# Mutating an antibody Fv against a Rieske domain-containing protein

The target is a Rieske domain-containing protein from Alphaproteobacteria.

Target sequence: MAWHAVAKAEDVAEGTVRAASAAGIMLALYRIDGAFYATSDVCTHAFALLSDGYLDGDCIECPIHQALFHVPTGEVRSEPASVPLKTYPIRLEGDTLMVEIAED

Starting Fv, numbered sequentially along each chain: VH: EVQLQQSGPELVKPGASVKISCKASGYTFSNHVMHWVKQSHGKSLEWVGYTFAFEGRIGYNQKFKSKATLTLDNSSRTAYMELRSLTSEDSAVYYCVRTLLRRGKSFLDYWGQGTTLTVSS VL: DIKMTQSPSSMYASLGERVTITCKASQGIYGWLSWFQQKPGKSPKTLIYRTSNLYDGVPSRFSGSGSGQDYSLTISSLEYEDMGIYYCLQDASLSLTFGAGTKLELK

In silico complex, binder last:
């Protein structure tokens, strides 16, 4: 497991989702009520990017269907999705967001 | 420039297996989806399944689950489809097809040249 | 699986004619429908994605429209090079389905 710089905190505005990448992983970064989160950017039920979707409170809606995922946990909150998102630990170091990713 | 180069035509006997390859170039292989599509008699198109190096995802059309095995090798940027227990109904042209997965754009954008499989006794 | 019903199965049309081909999905697909053109002996080529977006290099005489379950491809003025087979595809899920195709021939 290693920490990777993925964005500046100022580039992830409150109530938004933004694409990032590190170590070959497509990531979605979120800012919700002042806290930062990271998930896989690829929807588990369709070939689409969650960073193109719609953040509603602490749930991200896939842009293809109205499938909802709980951002902090990755849990499915609506059909048609049935597989949770992978989540990644994230922390703020100075002005930089760091995400922990498994080493290969 | 995106290229999908498929292996050459195959003439095989019933009951055999065949492995068709699709070598990708001109893009980051692991960031996009690779599909396989069967075209029977120059007309009907049927989706066989997909491979996606990102998170190691693989999926099948239920119709082809017992017929096809899809694999990939990310280091050689190559996707594979193995068809087993071949019958004349497996005679078709098989395409690999990429789904472009990019912000604001998610669609099947590029088709390989096709691989003709003829199953004949 | 989502069934795609494409109409007509074949048609003849004259140069300059307005041509419309339709696809109906067995359930809503939220506009996640593509159109492809295949000429004899060639691979299919993408014309339109997400209902109405023209793929790079596709002539502006091609257009797509629709919503919910009902979608169409229109060629505003048929040209000789437009002969071939046209297919729709839904990619609204991880399970893709194609229409049966429409063969377009010069009258």
């Amino acid at each position: 497991m290693a920490w990777h710089a993925v964005a500046k905190a100022e580039d992830v505005a409150e109530g938004t989702v933004r694409a990032a990448s590190a170590a070959g992983i497509m990531l979605a970064l979120y800012r919700i009520d002042g806290a930062f989160y990271a998930t896989s950017d690829v929807c588990t039920h369709a070939f689409a990017l969650l960073s193109d979707g719609y953040l509603d409170g602490d749930c991200i809606e896939c842009p293809i269907h109205q499938a909802l995922f709980h951002v902090p946990t990755g849990e499915v909150r609506s059909e048609p999705a049935s597989v949770p998102l992978k989540t990644y630990p994230i922390r703020l170091e100075g002005d930089t967001l760091m995400v922990e990713i498994a080493e290969d | 420039e995106v290229q999908l180069q498929q292996s050459g035509p195959e003439l095989v006997k019933p009951g055999a297996s065949v492995k068709i390859s699709c070598k990708a170039s001109g893009y980051t292989f692991s960031n996009h989806v690779m599909h396989w599509v069967k075209q029977s008699h120059g007309k009907s198109l049927e989706w066989v399944g997909y491979t996606f190096a990102f998170e190691g995802r693989i999926g099948y059309n239920q119709k082809f689950k017992s017929k096809a095995t899809l694999t990939l090798d990310n280091s050689s940027r190559t996707a594979y489809m193995e068809l087993r227990s071949l019958t004349s109904e497996d005679s078709a042209v098989y395409y690999c097809v990429r789904t472009l997965l990019r912000r604001g754009k998610s669609f099947l954008d590029y088709w390989g040249q096709g691989t003709t499989l003829t199953v004949s006794s | 699986d989502i069934k795609m019903t494409q109409s007509p199965s074949s048609m003849y049309a004259s140069l300059g004619e307005r041509v419309t081909i339709t696809c109906k999905a067995s359930q809503g697909i939220y506009g996640w429908l593509s159109w492809f053109q295949q000429k004899p002996g060639k691979s299919p080529k993408t014309l339109i994605y997400r209902t109405s977006n023209l793929y790079d290099g596709v002539p502006s005489r091609f257009s797509g429209s629709g919503s919910g379950q009902d979608y169409s491809l229109t060629i505003s003025s048929l040209e000789y090079e437009d002969m071939g087979i046209y297919y729709c595809l839904q990619d609204a899920s991880l399970s893709l389905t194609f229409g049966a195709g429409t063969k377009l021939e010069l009258k």

All structures and binding outcomes here are computed predictions, and none has been tested by experiment.

## The VH loops near target Met26

The first mutant carries histidine in place of VH Phe54, a CDR-H2 residue that packs against target Ile25, Met26 and Val42. Compared with the starting design, it produces tighter predicted binding and becomes the incumbent, the best design so far. VH His54 keeps that packing and adds hydrogen bonds to target Ser40 and the Met26 backbone. Nearby, VH Glu55 gains packing on target Lys86 and a hydrogen bond to Tyr88, while VH Arg57 gains a hydrogen bond to target Ser40. The site mixes nonpolar and polar groups, and an imidazole ring can probably satisfy both where a phenyl ring cannot.

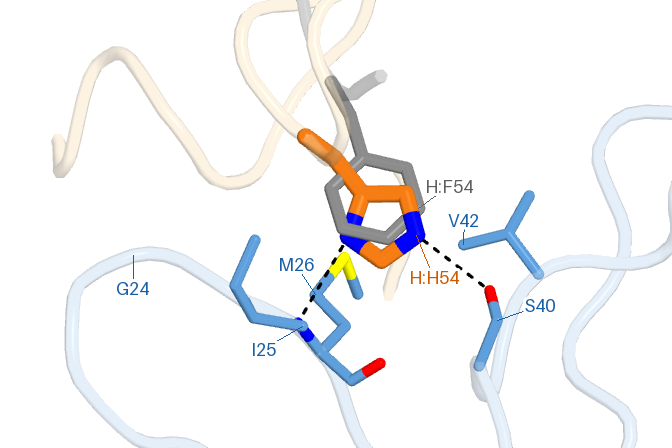
Histidine in place of VH Phe54 near target Ile25, Met26, Ser40 and Val42, with the old side chain gray, the new one orange and target residues blue. Throughout, dashed lines are the polar contacts of just the one model drawn; only those that persist from model to model count as bonds in the text.

Next comes glutamate in place of VH Asn31 in CDR-H1, where the asparagine only grazes target Gly24 and Met26. In silico, affinity improves over the incumbent, and the mutation is kept. VH Glu31 packs against target Met26. No salt bridge appears, so the benefit seems to come from the reach of the longer side chain more than from its charge.

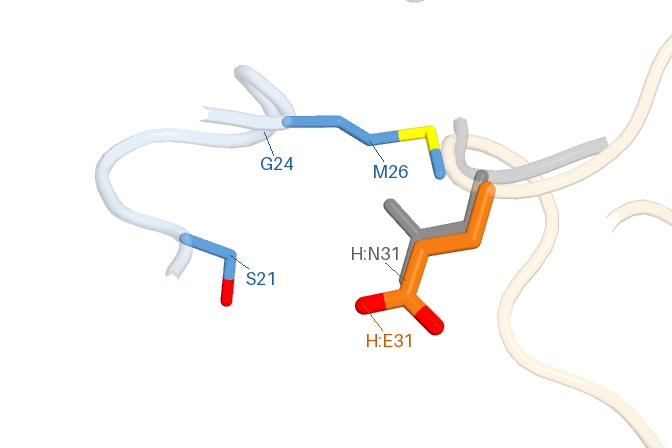
Glutamate in place of VH Asn31, with target Ser21, Gly24 and Met26.

## CDR-L3 and CDR-H3 along the target's Phe47 loop

VL Leu94 packs against target His45, Ala46 and Phe47 and forms a main-chain hydrogen bond with the His45 backbone. With asparagine in its place, predicted affinity is essentially unaltered, and the incumbent stands. VL Asn94 preserves these contacts and adds hydrogen bonds to the target backbone from Thr44 through Phe47. The new bonds may only repay the cost of removing water from a polar side chain.

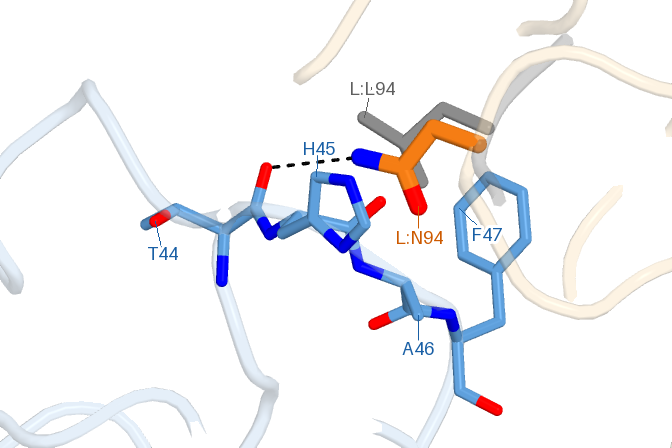
Asparagine in place of VL Leu94, beside target Thr44, His45, Ala46 and Phe47.

Another CDR-L3 mutant has proline in place of VL Leu96, which makes no consistent contact with the target in the incumbent. It produces much looser predicted binding and is dropped. The proline has no persistent target contact either, but CDR-H3 shifts: VH Leu101 trades packing on target Ala48 for Phe47, and VH Arg103 gains packing on target Asp52. The effect is therefore probably indirect. Position 96 typically lies where VL meets VH, and proline may distort the loop or remove support from its neighbors.

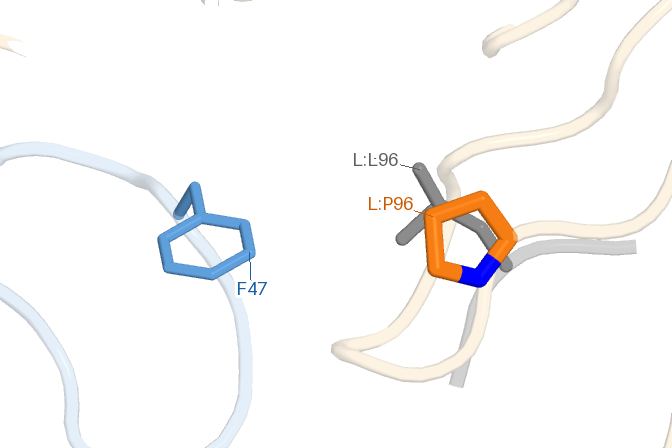
Proline in place of VL Leu96, with target Phe47.

In CDR-H3, phenylalanine is tested in place of VH Leu101, which lies against target Met26, Val42, Ala48 and Leu49. Computed affinity declines relative to the incumbent, so leucine stays. VH Phe101 still meets target Met26, Val42 and Leu49, but it touches Phe47 instead of Ala48. Both side chains are hydrophobic, which suggests that shape decides the matter and that a branched aliphatic group fits this patch better than a broad, flat ring.

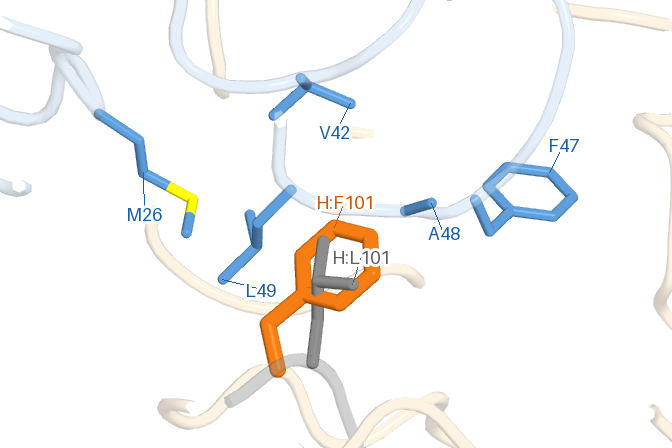
Phenylalanine in place of VH Leu101, among target Met26, Val42, Phe47, Ala48 and Leu49.

The following mutant puts phenylalanine in place of VL Leu94, the residue that runs along target His45 to Phe47. Its predicted affinity is compromised, and it is set aside. VL Phe94 retains the main-chain hydrogen bond and extends the packing to target Thr44, so lost contacts do not explain the decline. Since the similarly sized leucine and asparagine perform alike, the site may tolerate a change in polarity more readily than added bulk.

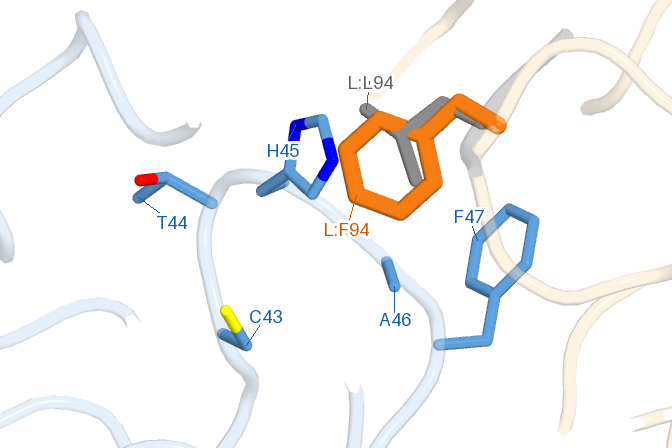
Phenylalanine in place of VL Leu94, alongside the target segment from Cys43 to Phe47.

## CDR-H1 and CDR-H2 at target Phe47 and Gly24

Proline is introduced in place of VH Val33, a CDR-H1 residue that packs against target Phe47. Compared with the incumbent, this mutant gives tighter modelled binding and takes over. VH Pro33 packs on the same ring, and VH Phe52 now reaches it too. Proline is compact and often stacks well on aromatic side chains, so it plausibly lets the pocket close more snugly around target Phe47. It may also steady the loop.

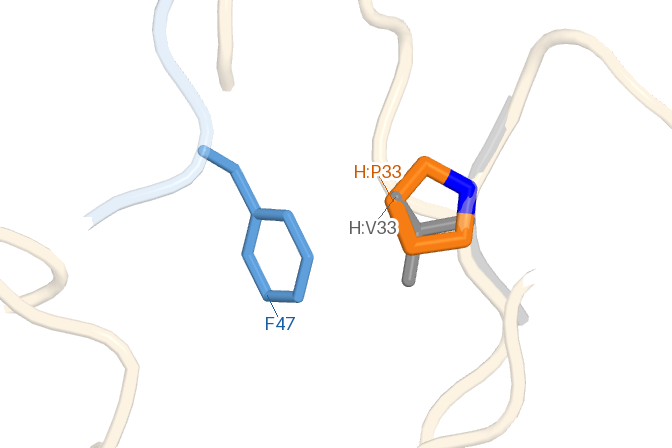
Proline in place of VH Val33, next to target Phe47.

Earlier in the same loop, threonine is tried in place of VH Ser30, which just brushes target Gly24. In silico, affinity is on par with the incumbent, and serine is retained. VH Thr30 does pack against target Gly24, but a small contact at the edge of the interface probably buries too little surface to matter.

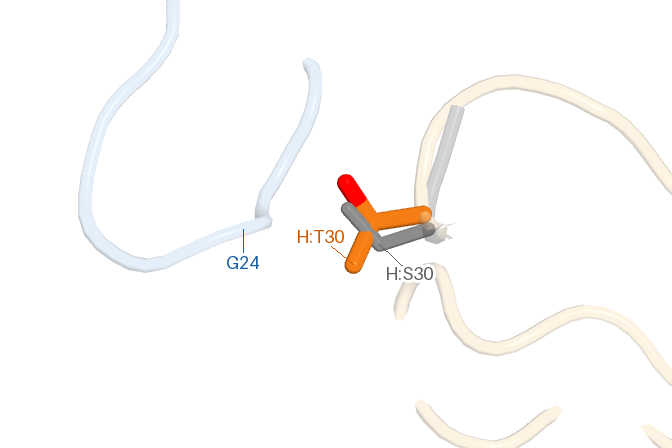
Threonine in place of VH Ser30, near target Gly24.

VH Tyr50 in CDR-H2 also packs against target Phe47. With methionine in its place, predicted affinity is severely compromised, and the mutant is discarded. VH Met50 still touches the target ring, but VL Leu94 loses its packing on target His45 and Ala46. The tyrosine likely provides a rigid aromatic wall for the pocket and may help position CDR-L3, roles that a flexible side chain fills poorly.

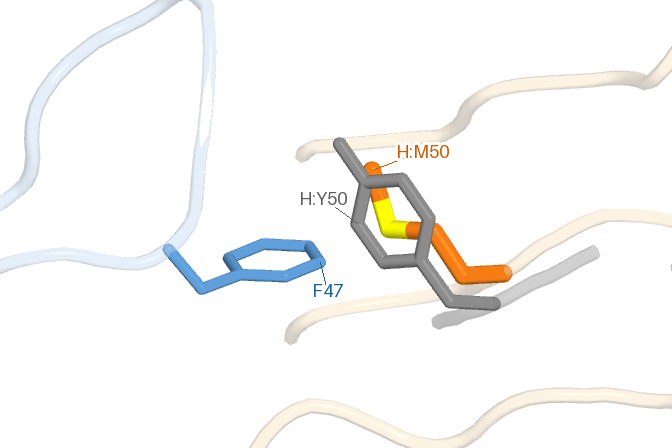
Methionine in place of VH Tyr50, with target Phe47.

## The interface rim and the Phe47 pocket

Asparagine in place of VL Leu94 is now examined in the incumbent carrying VH Pro33, where the leucine still contacts target His45, Ala46 and Phe47. It produces roughly equivalent predicted binding and is not adopted. VL Asn94 keeps the main-chain bond to target His45 and the packing on Phe47, and it hydrogen-bonds to the Thr44 backbone. It no longer packs on target His45 or Ala46, although VL Ser93 picks up His45. In both backgrounds, the polar contacts appear to be an even exchange for what leucine offers.

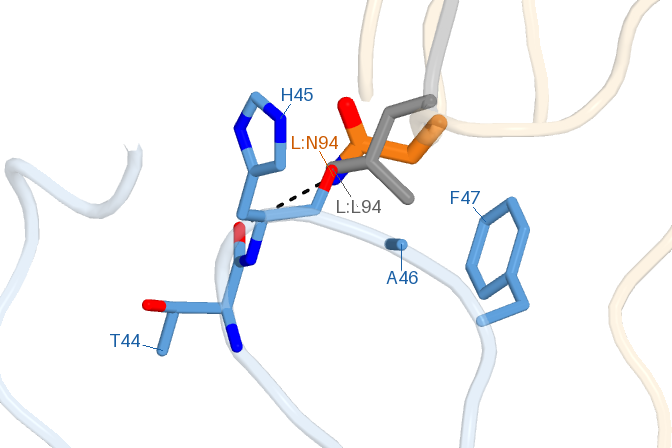
Asparagine in place of VL Leu94, shown with target Thr44, His45, Ala46 and Phe47.

The next mutation is lysine in place of VH Gly104, whose backbone hydrogen-bonds to target Asp52 from CDR-H3. Computed affinity is level with the incumbent, so glycine remains. VH Lys104 makes the same backbone bond and forms no salt bridge with the aspartate. Its side chain presumably stays in solvent, where a charge adds little even with an acidic residue close by.

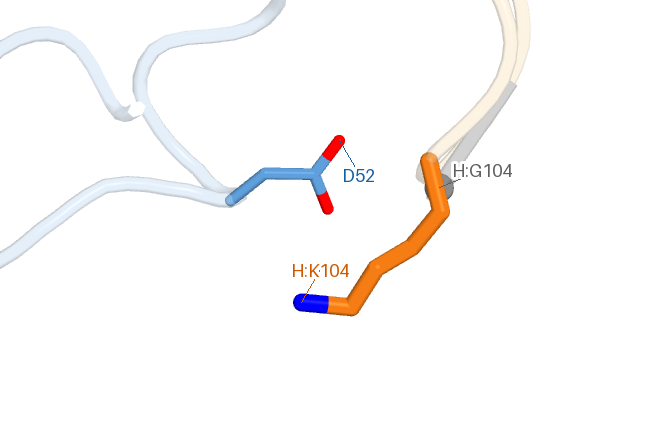
Lysine in place of VH Gly104, near target Asp52.

Arginine is then placed at VH position 50, where tyrosine borders target Phe47. Predicted affinity falls sharply, and the tyrosine is kept. VH Arg50 still packs against the ring, so the contacts alone do not account for the drop. Arginine can stack on aromatic groups, but burying its charge in a largely nonpolar pocket is likely to be costly. Together with the methionine mutant, this points to a need for a rigid, neutral ring here.

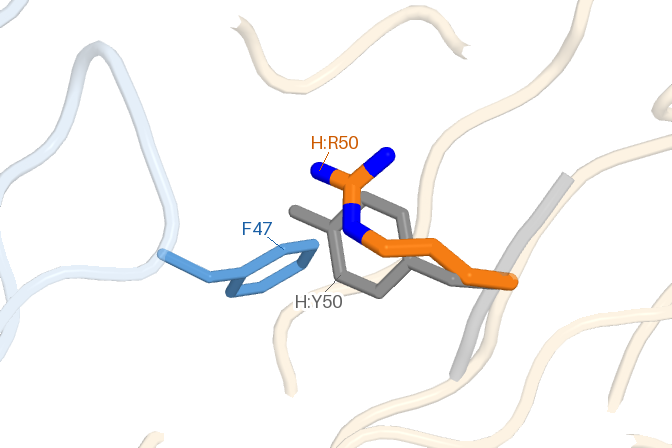
Arginine in place of VH Tyr50, with target Phe47.

Isoleucine in place of VH Pro33 alters another residue that rests on target Phe47. Compared with the incumbent, it produces far looser predicted binding and is not carried forward. VH Ile33 maintains contact with the ring, but VH Phe52 loses target Phe47 and VH Glu31 loses target Met26. The larger, branched side chain probably props the surfaces apart, consistent with the advantage of proline over valine.

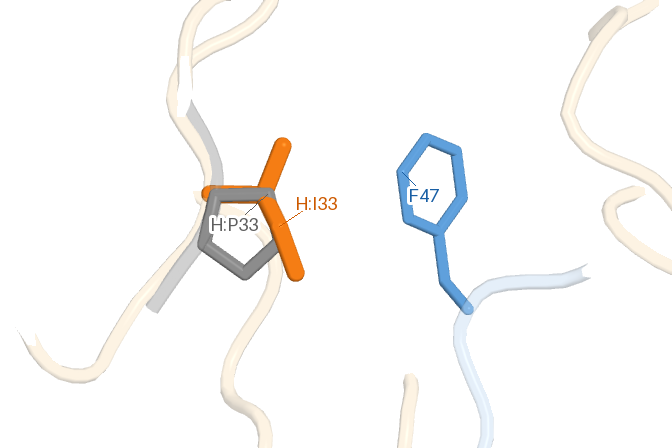
Isoleucine in place of VH Pro33, next to target Phe47.

In CDR-L1, histidine is tested in place of VL Tyr30, which packs against target His65. In silico, affinity is about the same, and the incumbent is unchanged. VL His30 makes only glancing contact with target His65. Because this packing can weaken without evident cost, it probably contributes little.

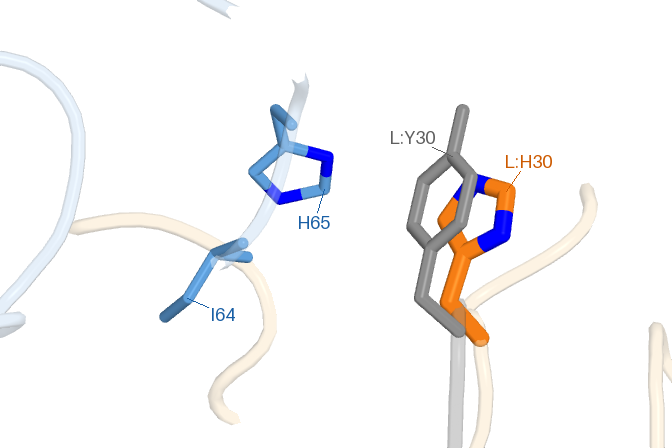
Histidine in place of VL Tyr30, near target Ile64 and His65.

VH Gly56 in CDR-H2 has no lasting contact with the target. Asparagine in its place leaves predicted affinity effectively unaltered, and the mutation is not retained. VH Asn56 also stays clear of the target. Asparagine can adopt many of the turn conformations that favor glycine, which may be why the loop accepts it.

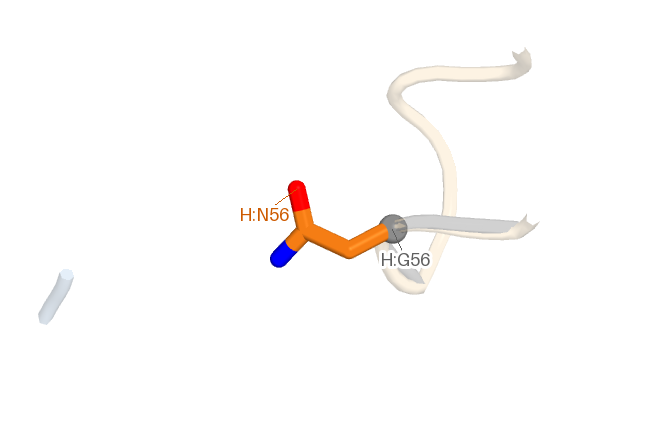
Asparagine in place of VH Gly56, with no target residue near enough to be drawn.

A further mutant has tryptophan in place of VH Pro33, against the ring of target Phe47. Its computed affinity is severely compromised, and proline stays. The prediction does not settle on a reliable binding arrangement, so no contacts can be assigned. A likely explanation is that the indole is too large for a position where isoleucine already seems crowded.

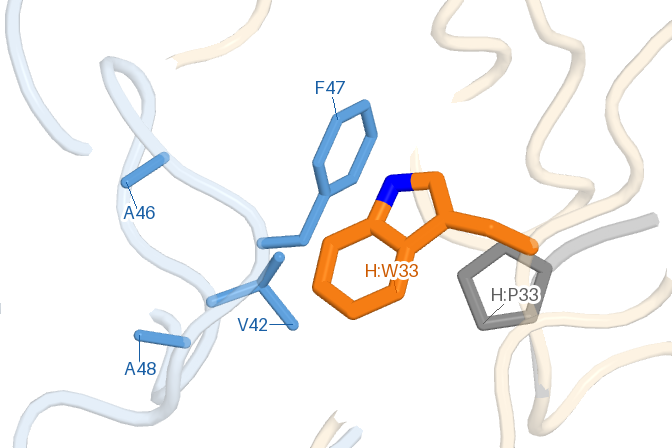
Tryptophan in place of VH Pro33, with target Val42, Ala46, Phe47 and Ala48.

## What the target wants from a binder

The best design overall carries glutamate in place of VH Asn31, proline in place of VH Val33 and histidine in place of VH Phe54, with VL unchanged. Its interface is modelled with confidence, and its predicted binding is far better than that of the starting Fv.

Final design: VH: EVQLQQSGPELVKPGASVKISCKASGYTFSEHPMHWVKQSHGKSLEWVGYTFAHEGRIGYNQKFKSKATLTLDNSSRTAYMELRSLTSEDSAVYYCVRTLLRRGKSFLDYWGQGTTLTVSS VL: DIKMTQSPSSMYASLGERVTITCKASQGIYGWLSWFQQKPGKSPKTLIYRTSNLYDGVPSRFSGSGSGQDYSLTISSLEYEDMGIYYCLQDASLSLTFGAGTKLELK

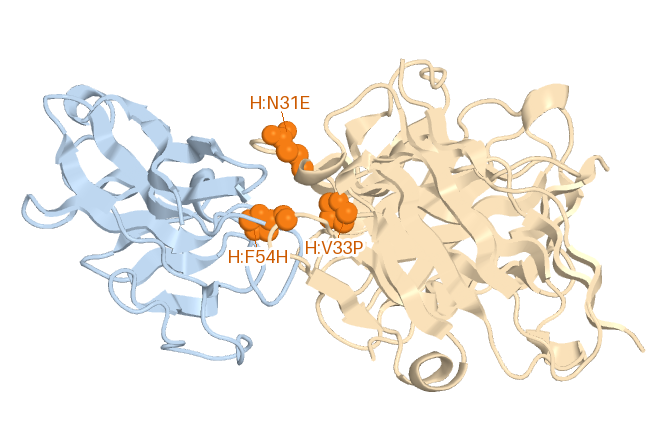
The whole final complex, with the target pale blue, the binder pale orange and the side chains that differ from the start as orange spheres.

The predictions favor a close-fitting pocket around target Phe47, lined by VH Pro33, His35, Tyr50 and Phe52 and by VL Leu94. VH position 33 does best with a compact proline, and VH position 50 with its aromatic tyrosine. VL position 94 accepts a medium-sized side chain, either leucine or asparagine, while its backbone bonds to target His45.

Around target Met26 and Val42, the models favor nonpolar packing combined with well-placed polar groups. This means leucine at VH position 101, a side chain such as glutamate that reaches the methionine from VH position 31, and a hydrogen-bonding ring at VH position 54. VH Glu55 and Arg57 extend the polar network around target Ser40, though neither is tested by mutation. The substitutions tried at VH positions 30, 56 and 104 and VL position 30 make little predicted difference.

The predictions argue against extra bulk at VH positions 33 and 101 and VL position 94, against flexible or charged replacements for VH Tyr50, and against proline at VL position 96. On this target they favor side chains that fit the available space and preserve their neighbors' contacts, and an added contact alone does not ensure a better design.